The target was a Roadblock/LAMTOR2 domain-containing protein from Methanobacteriaceae.

Target sequence: MRPISEQICEVLEDMQERADIKESYVIRKDGLIFTSSNPHVKNQRIAAMSASLLEIGKKTLEDVGNDDLKRLLITGDKIQIIIMGFSSVALVCSMNSNTNTGMVFLRMKKAVEEIYDIMREAYGSDAI

Starting nanobody, numbered sequentially along the chain: QLQLVESGGGLVQPGGSLRLSCEASGFTFSRSQMAWYRQAPGKQRELVAFISNGGDTEYADSVKGRFTISRDNAKNTVYLQMNSLRPEDTAIYYCAKVYWSYENGPSSYWGKGTPVTVSS

Predicted complex (target, then binder):
Amino acid sequence: MRPISEQICEVLEDMQERADIKESYVIRKDGLIFTSSNPHVKNQRIAAMSASLLEIGKKTLEDVGNDDLKRLLITGDKIQIIIMGFSSVALVCSMNSNTNTGMVFLRMKKAVEEIYDIMREAYGSDAI
Amino acid sequence: QLQLVESGGGLVQPGGSLRLSCEASGFTFSRSQMAWYRQAPGKQRELVAFISNGGDTEYADSVKGRFTISRDNAKNTVYLQMNSLRPEDTAIYYCAKVYWSYENGPSSYWGKGTPVTVSS
């Protein structure tokens, strides 16, 4: 059986190519990187900040309208970041601000489904 | 099916040059991070050169100025140009796809390797 991190990395790479995404990470909700195609340890700070932003966004929608969080979009002049939580992890993608976000949303949703299936097969539904 | 196939190794005299190639398949090469490692007999495998998906490079101190890593995304190939070869460069050279895993941090998928011997 191939390591699940290797399989997830391949999903990330394919998603990045199809949607013109610069960097992507699967992160744990405790703020640690689970898998990335980028091997640099310096990216742990983005994982921690993304986990915190997800929790804040989730609580905000619960408090304002008793609603569930679908995703976060953070838009700057040069960079955009989209964060999607699923199960015990989240998918974080960074891209140029002129990248087509509609395409990115579509590809991220497909990637989340593939990653969830990989993790479910390896750990079982109850563990994730 | 993920594969890395190295070629271009062989016997060369000191001061000579070799160009190693690594042909990749089974993954999105243009978005992957690649490296060359080497392992001399009785020694640990060591990083020789790294190239990011965007073309940024890093080198071991022992090879700076002599070796050049490059990639051709149209051919799914990474290269190692080795100039001014020394007997100390004798090793099996491995192509690697590098990534991050939660179990091990920096992680690699390895090719089979191609041997390089620098000798009179």
């Amino acid at each position: 059986m191939r390591p699940i991190s290797e399989q997830i990395c391949e999903v990330l790479e394919d998603m990045q190519e199809r949607a013109d995404i610069k960097e992507s990470y699967v992160i744990r909700k405790d703020g640690l990187i689970f898998t990335s195609s980028n091997p640099h340890v310096k990216n742990q700070r983005i994982a921690a900040m993304s986990a915190s932003l997800l929790e804040i966004g989730k609580k905000t929608l619960e408090d304002v309208g008793n609603d569930d969080l679908k995703r976060l979009l953070i838009t700057g002049d040069k960079i955009q970041i989209i964060i999607m939580g699923f199960s015990s992890v989240a998918l974080v993608c960074s891209m140029n601000s002129n990248t087509n976000t509609g395409m990115v949303f579509l590809r991220m949703k497909k990637a989340v489904e593939e990653i969830y299936d990989i993790m479910r097969e390896a750990y079982g539904s109850d563990a994730i | 099916q993920l594969q890395l196939v190295e070629s271009g190794g062989g016997l060369v005299q000191p001061g000579g040059s070799l160009r190693l190639s690594c042909e990749a398949s089974g993954f999105t090469f243009s978005r992957s991070q690649m490296a060359w490692y080497r392992q001399a007999p009785g020694k640990q495998r060591e990083l020789v050169a790294f190239i990011s998906n965007g073309g940024d490079t890093e080198y071991a101190d022992s090879v700076k100025g002599r070796f050049t890593i490059s990639r051709d995304n149209a051919k799914n190939t990474v290269y190692l140009q080795m100039n001014s070869l020394r007997p100390e460069d004798t090793a099996i050279y491995y192509c690697a796809k590098v990534y991050w895993s939660y179990e091990n941090g920096p992680s690699s998928y390895w090719g089979k390797g191609t041997p390089v011997t620098v000798s009179s």

All structures and effects on binding below are a prediction model's estimates, presumably reasonable but never measured.

## Design 1: Y99→H

The substitution Y99→H changed a CDR3 tyrosine that lay against target residues S5, E6, C9 and S37. Predicted binding was greatly reduced, and the model could not place the nanobody reliably. The smaller, more polar histidine ring probably covered this mostly helical patch less well. The starting sequence remained the template, the best design so far.

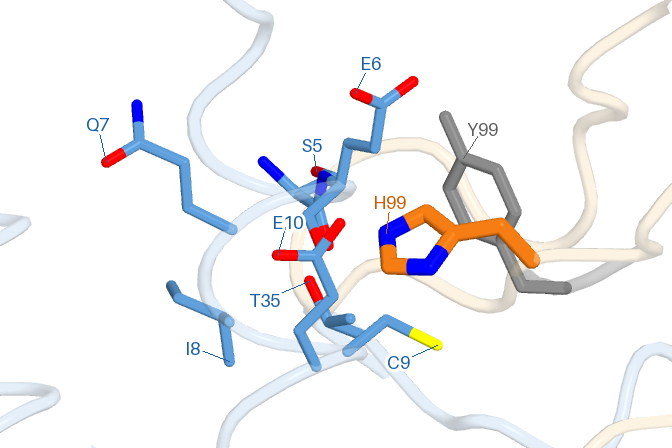
Y99→H overlaid on the template's pose, with the old side chain in gray, the new one in orange and target residues including S5, E6 and C9 in blue. These views use one predicted model apiece and draw its polar contacts as dashes; only those that persist from model to model count as bonds in the text.

## Design 2: K97→V and E103→N

In CDR3, K97→V removed a salt bridge to target E13, and E103→N shortened a side chain hydrogen-bonded to target S5. The model found this design far less likely to bind and gave no dependable complex. Losing a positive charge beside an acidic helix may have mattered, but neither substitution was tested alone.

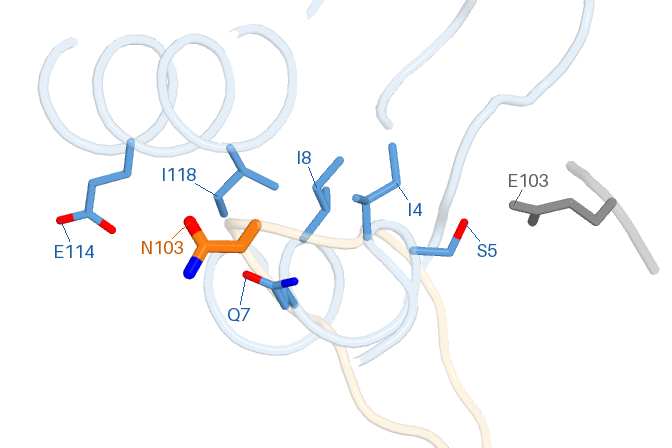
E103→N overlaid on the template's pose, near target I4, S5 and I8.

## Design 3: Y102→L

Y102→L replaced a CDR3 residue that touched target F34 and shared a backbone hydrogen bond with it. Predicted binding was much weaker, and the binding geometry became uncertain. Leucine can form the same backbone bond and is also hydrophobic, so the contacts did not explain so large a loss.

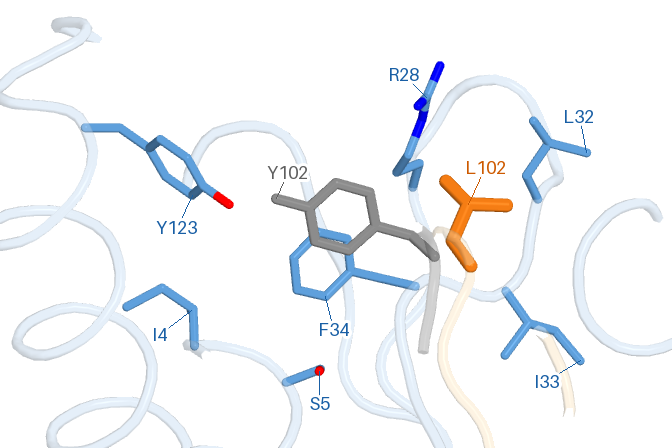
Y102→L beside target R28, L32, I33 and F34.

## Design 4: R31→L

R31 in CDR1 lay along target E13, Q16 and E17, formed salt bridges with E17 and D20, and hydrogen-bonded to the backbone of I21. With R31→L, the nanobody was expected to be a far weaker binder. No reliable pose emerged. A short, branched hydrophobic side chain may have fitted this polar surface poorly compared with a long, flexible one.

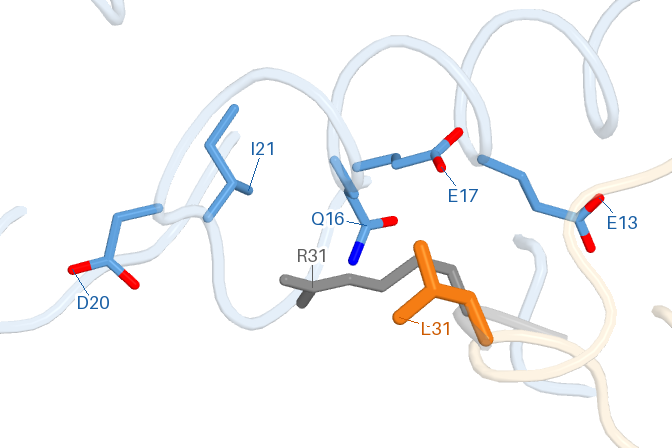
R31→L beside target E13, Q16, E17 and D20.

## Design 5: W100→V

W100→V shrank a CDR3 residue that contacted target I33, S36, P39, H40 and V41 and paired its backbone with that of S36. Predicted binding fell sharply, leaving no trustworthy interface to inspect. Valine was probably too small to span the target's strand and neighboring loop as an aromatic ring could.

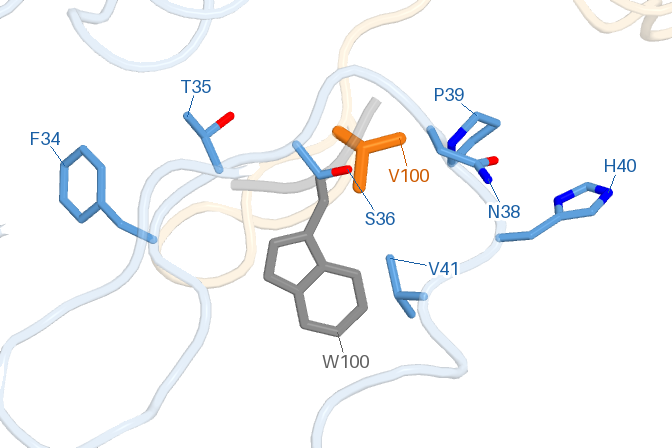
W100→V beside target S36, P39, H40 and V41.

## Design 6: S32→R

S32→R put a long, positive side chain at a CDR1 position that only grazed target E13. By the model, this design was much less likely to bind, and its placement was unresolved. Although arginine complements glutamate in charge, there may have been room here only for a small residue.

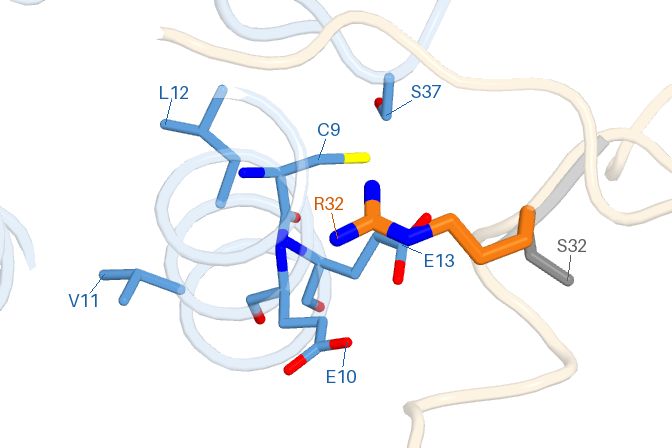
S32→R overlaid on the template's pose, near target C9, E10 and E13.

## Design 7: W100→Y and Y102→I

W100→Y and Y102→I changed the two residues that paired with the target backbone, at S36 and F34 respectively. Predicted binding was essentially unchanged, so the starting sequence remained the template.

Both backbone hydrogen bonds survived. Y100 lost contact with target H40 but gained a hydrogen bond to Q44, while I102 reached target R28, L32 and I33 as well as F34. Each substitution may have been neutral, or their effects may have cancelled.

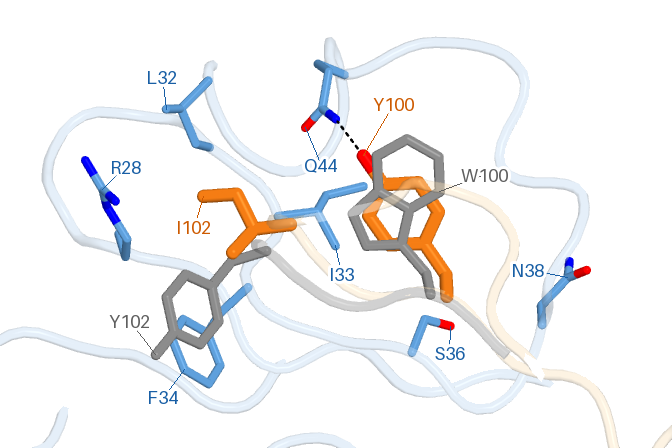
W100→Y and Y102→I among target R28, L32, F34, S36 and Q44.

## Design 8: W100→Y and P106→I

W100→Y, at the site between target I33 and the P39 loop, was next paired with P106→I, at a CDR3 proline that merely brushed P39. Predicted binding improved, and this design became the template.

Y100 kept the backbone bond to target S36 and again hydrogen-bonded to Q44. I106 rested against target P39, as now did the nanobody's F50. Better hydrophobic enclosure of that proline was a plausible cause, although the gain could not be assigned to either substitution alone.

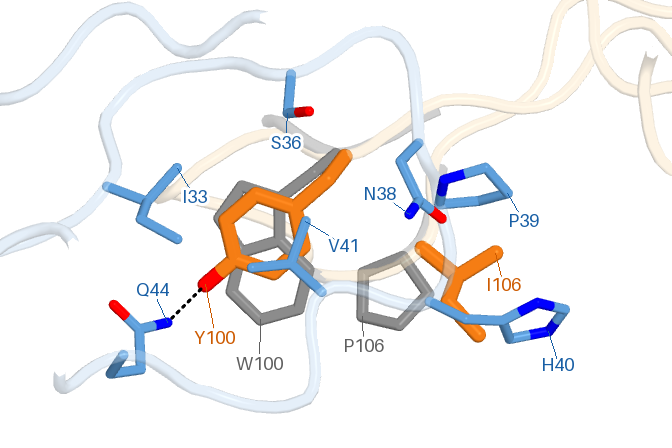
W100→Y and P106→I among target I33, S36, P39 and Q44.

## Design 9: Y99→Q

Y99→Q removed the ring that covered target S5, E6, C9 and S37. Compared with the new template, predicted binding was far weaker, with no convincing pose. Together with the histidine result, this suggested that the patch needed a broad aromatic surface, which hydrogen-bonding ability could not replace.

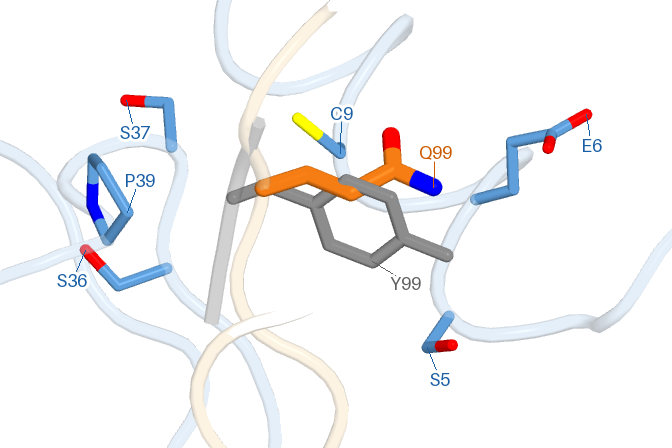
Y99→Q overlaid on the template's pose, near target S5, E6, C9 and S37.

## Design 10: V98→L

V98→L added one carbon to a CDR3 side chain touching target P39. The result was expected to be a stronger binder and was adopted as the template. L98 still met P39, while the neighboring Y99 lost its contact with target S37. Leucine's longer reach may have given a closer fit against the proline, though it gained no new partner.

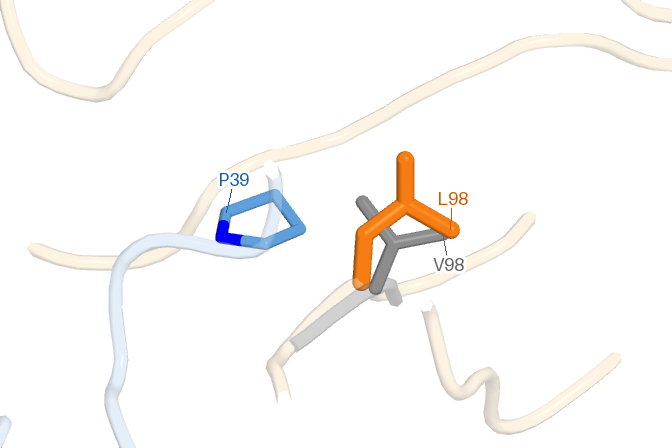
V98→L beside target P39.

## Design 11: F50→W and L98→F

F50→W enlarged a CDR2 residue lying against target H40, and L98→F enlarged the one against target P39. Predicted binding was severely reduced, and the model settled on no clear complex. One or both of the larger side chains probably crowded the target loop.

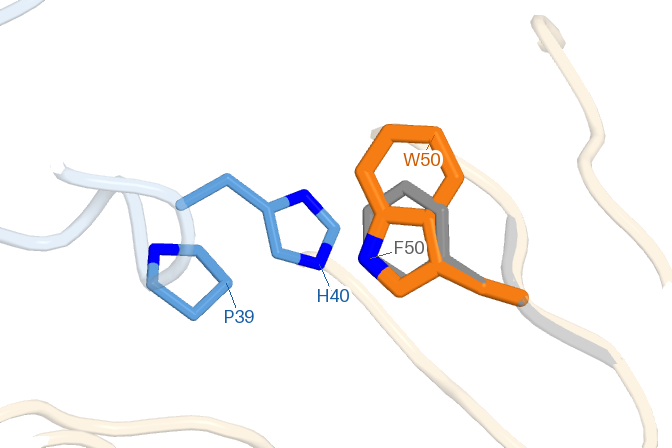
F50→W overlaid on the template's pose, near target P39 and H40.

## Design 12: T28→H

T28 in CDR1 sat against target E13 and E17, one helical turn apart. T28→H made the nanobody much less likely to bind, by the model. H28 still touched E13 and gained a hydrogen bond to target D14, but lost contact with E17. The new bond apparently did not compensate for threonine's compact fit between the glutamates.

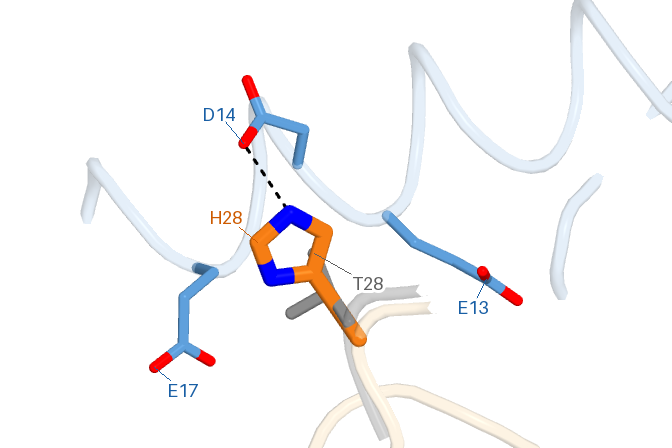
T28→H beside target E13, D14 and E17.

## Design 13: T28→N

T28→N placed a residue nearer to threonine in size at the same site against target E13 and E17. Predicted binding was again far weaker. N28 hydrogen-bonded to E17 but no longer touched E13, and the nanobody's R31 lost its salt bridges to target E17 and D20 and its bond to the Q16 backbone. Threonine's branched shape may therefore have helped seat CDR1 on the helix.

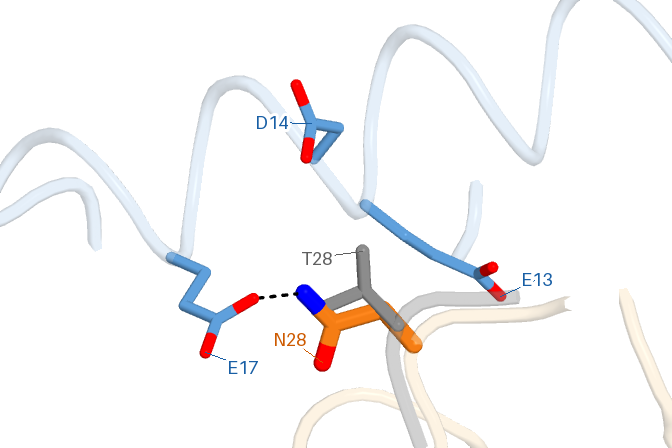
T28→N beside target E13, D14 and E17.

## Design 14: R31→M

R31→M removed the charged group that bonded to target E17 and D20 and to the backbones of Q16 and I21. Predicted binding stayed about the same, and the template kept R31.

M31 made none of those polar bonds but still lay along target E13, Q16 and E17. The contrast with leucine suggested that a long, unbranched chain mattered more than charge, although the two were tested on different templates.

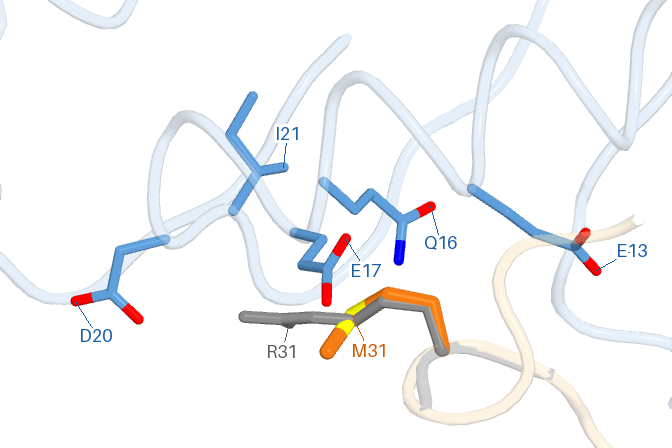
R31→M beside target E13, Q16, E17 and D20.

## Design 15: S32→A, Y99→W and Y102→L

Three substitutions were combined: S32→A at the fringe of target E13, Y99→W over target S5, E6 and C9, and Y102→L, where tyrosine by now touched target R28, L32 and F34. Predicted binding was stronger, and all three entered the template.

A32 and L102 kept their predecessors' contacts, while W99 covered the same helical patch and added a hydrogen bond to target S5. The larger ring may have contributed, but its effect was not isolated. Y102→L alone had greatly reduced predicted binding in the starting sequence, so its cost either depended on context or was outweighed here.

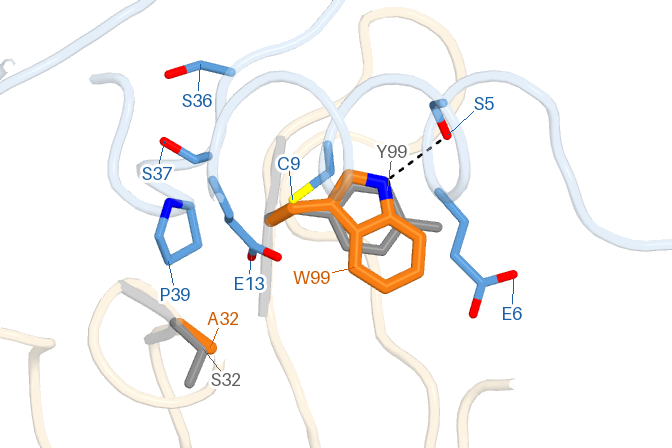
Y99→W and S32→A among target S5, E6, C9 and E13.

## Design 16: Q33→Y

Q33→Y introduced a ring at a CDR1 position touching target P39. Predicted binding improved, making this design the template. Y33 lay across target S37, N38 and P39 and hydrogen-bonded to E23, and the nanobody's W99 gained contact with S37. Tyrosine probably suited the site because its ring could cover the loop while its hydroxyl reached the nearby strand.

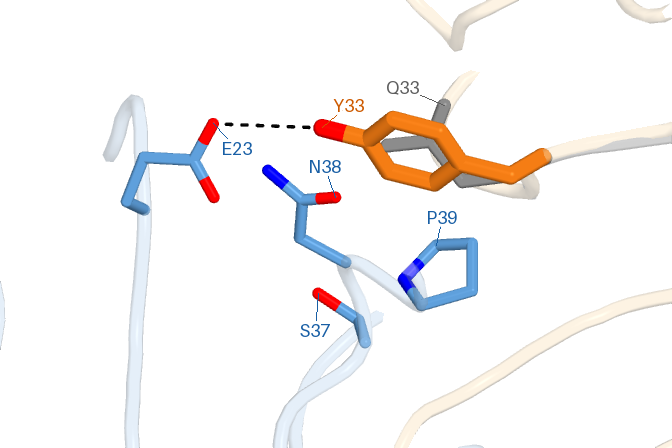
Q33→Y beside target E23, S37, N38 and P39.

## What the predictions favored

Design 16 was the best overall and was expected to be a far stronger binder than the starting nanobody. It carried S32→A, Q33→Y, V98→L, Y99→W, W100→Y, Y102→L and P106→I.

Final sequence: QLQLVESGGGLVQPGGSLRLSCEASGFTFSRAYMAWYRQAPGKQRELVAFISNGGDTEYADSVKGRFTISRDNAKNTVYLQMNSLRPEDTAIYYCAKLWYSLENGISSYWGKGTPVTVSS

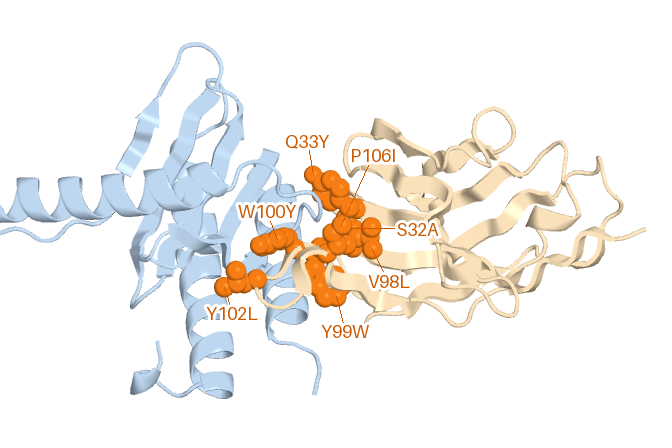
The whole final complex, with the target in pale blue, the nanobody in pale orange and the side chains that differ from the start as orange spheres.

The predictions favored a binder that surrounded target P39 with aromatic and aliphatic side chains, here Y33, F50, L98, Y100 and I106. They favored a large aromatic residue at binder position 99, against the target's first helix, and another at 100. Positions 100 and 102 paired their backbones with the target strand, while the side chain tolerated at 102 varied with the accompanying substitutions. Along the acidic face of the helix, the preferred binder kept T28, a long, unbranched residue at 31, a small one at 32, and K97 opposite target E13.

The predictions argued against smaller polar residues at 99, valine at 100, leucine at 31, arginine at 32, and histidine or asparagine at 28, even though the last two added hydrogen bonds. They also disfavored pairing K97→V with E103→N, and enlarging positions 50 and 98 together.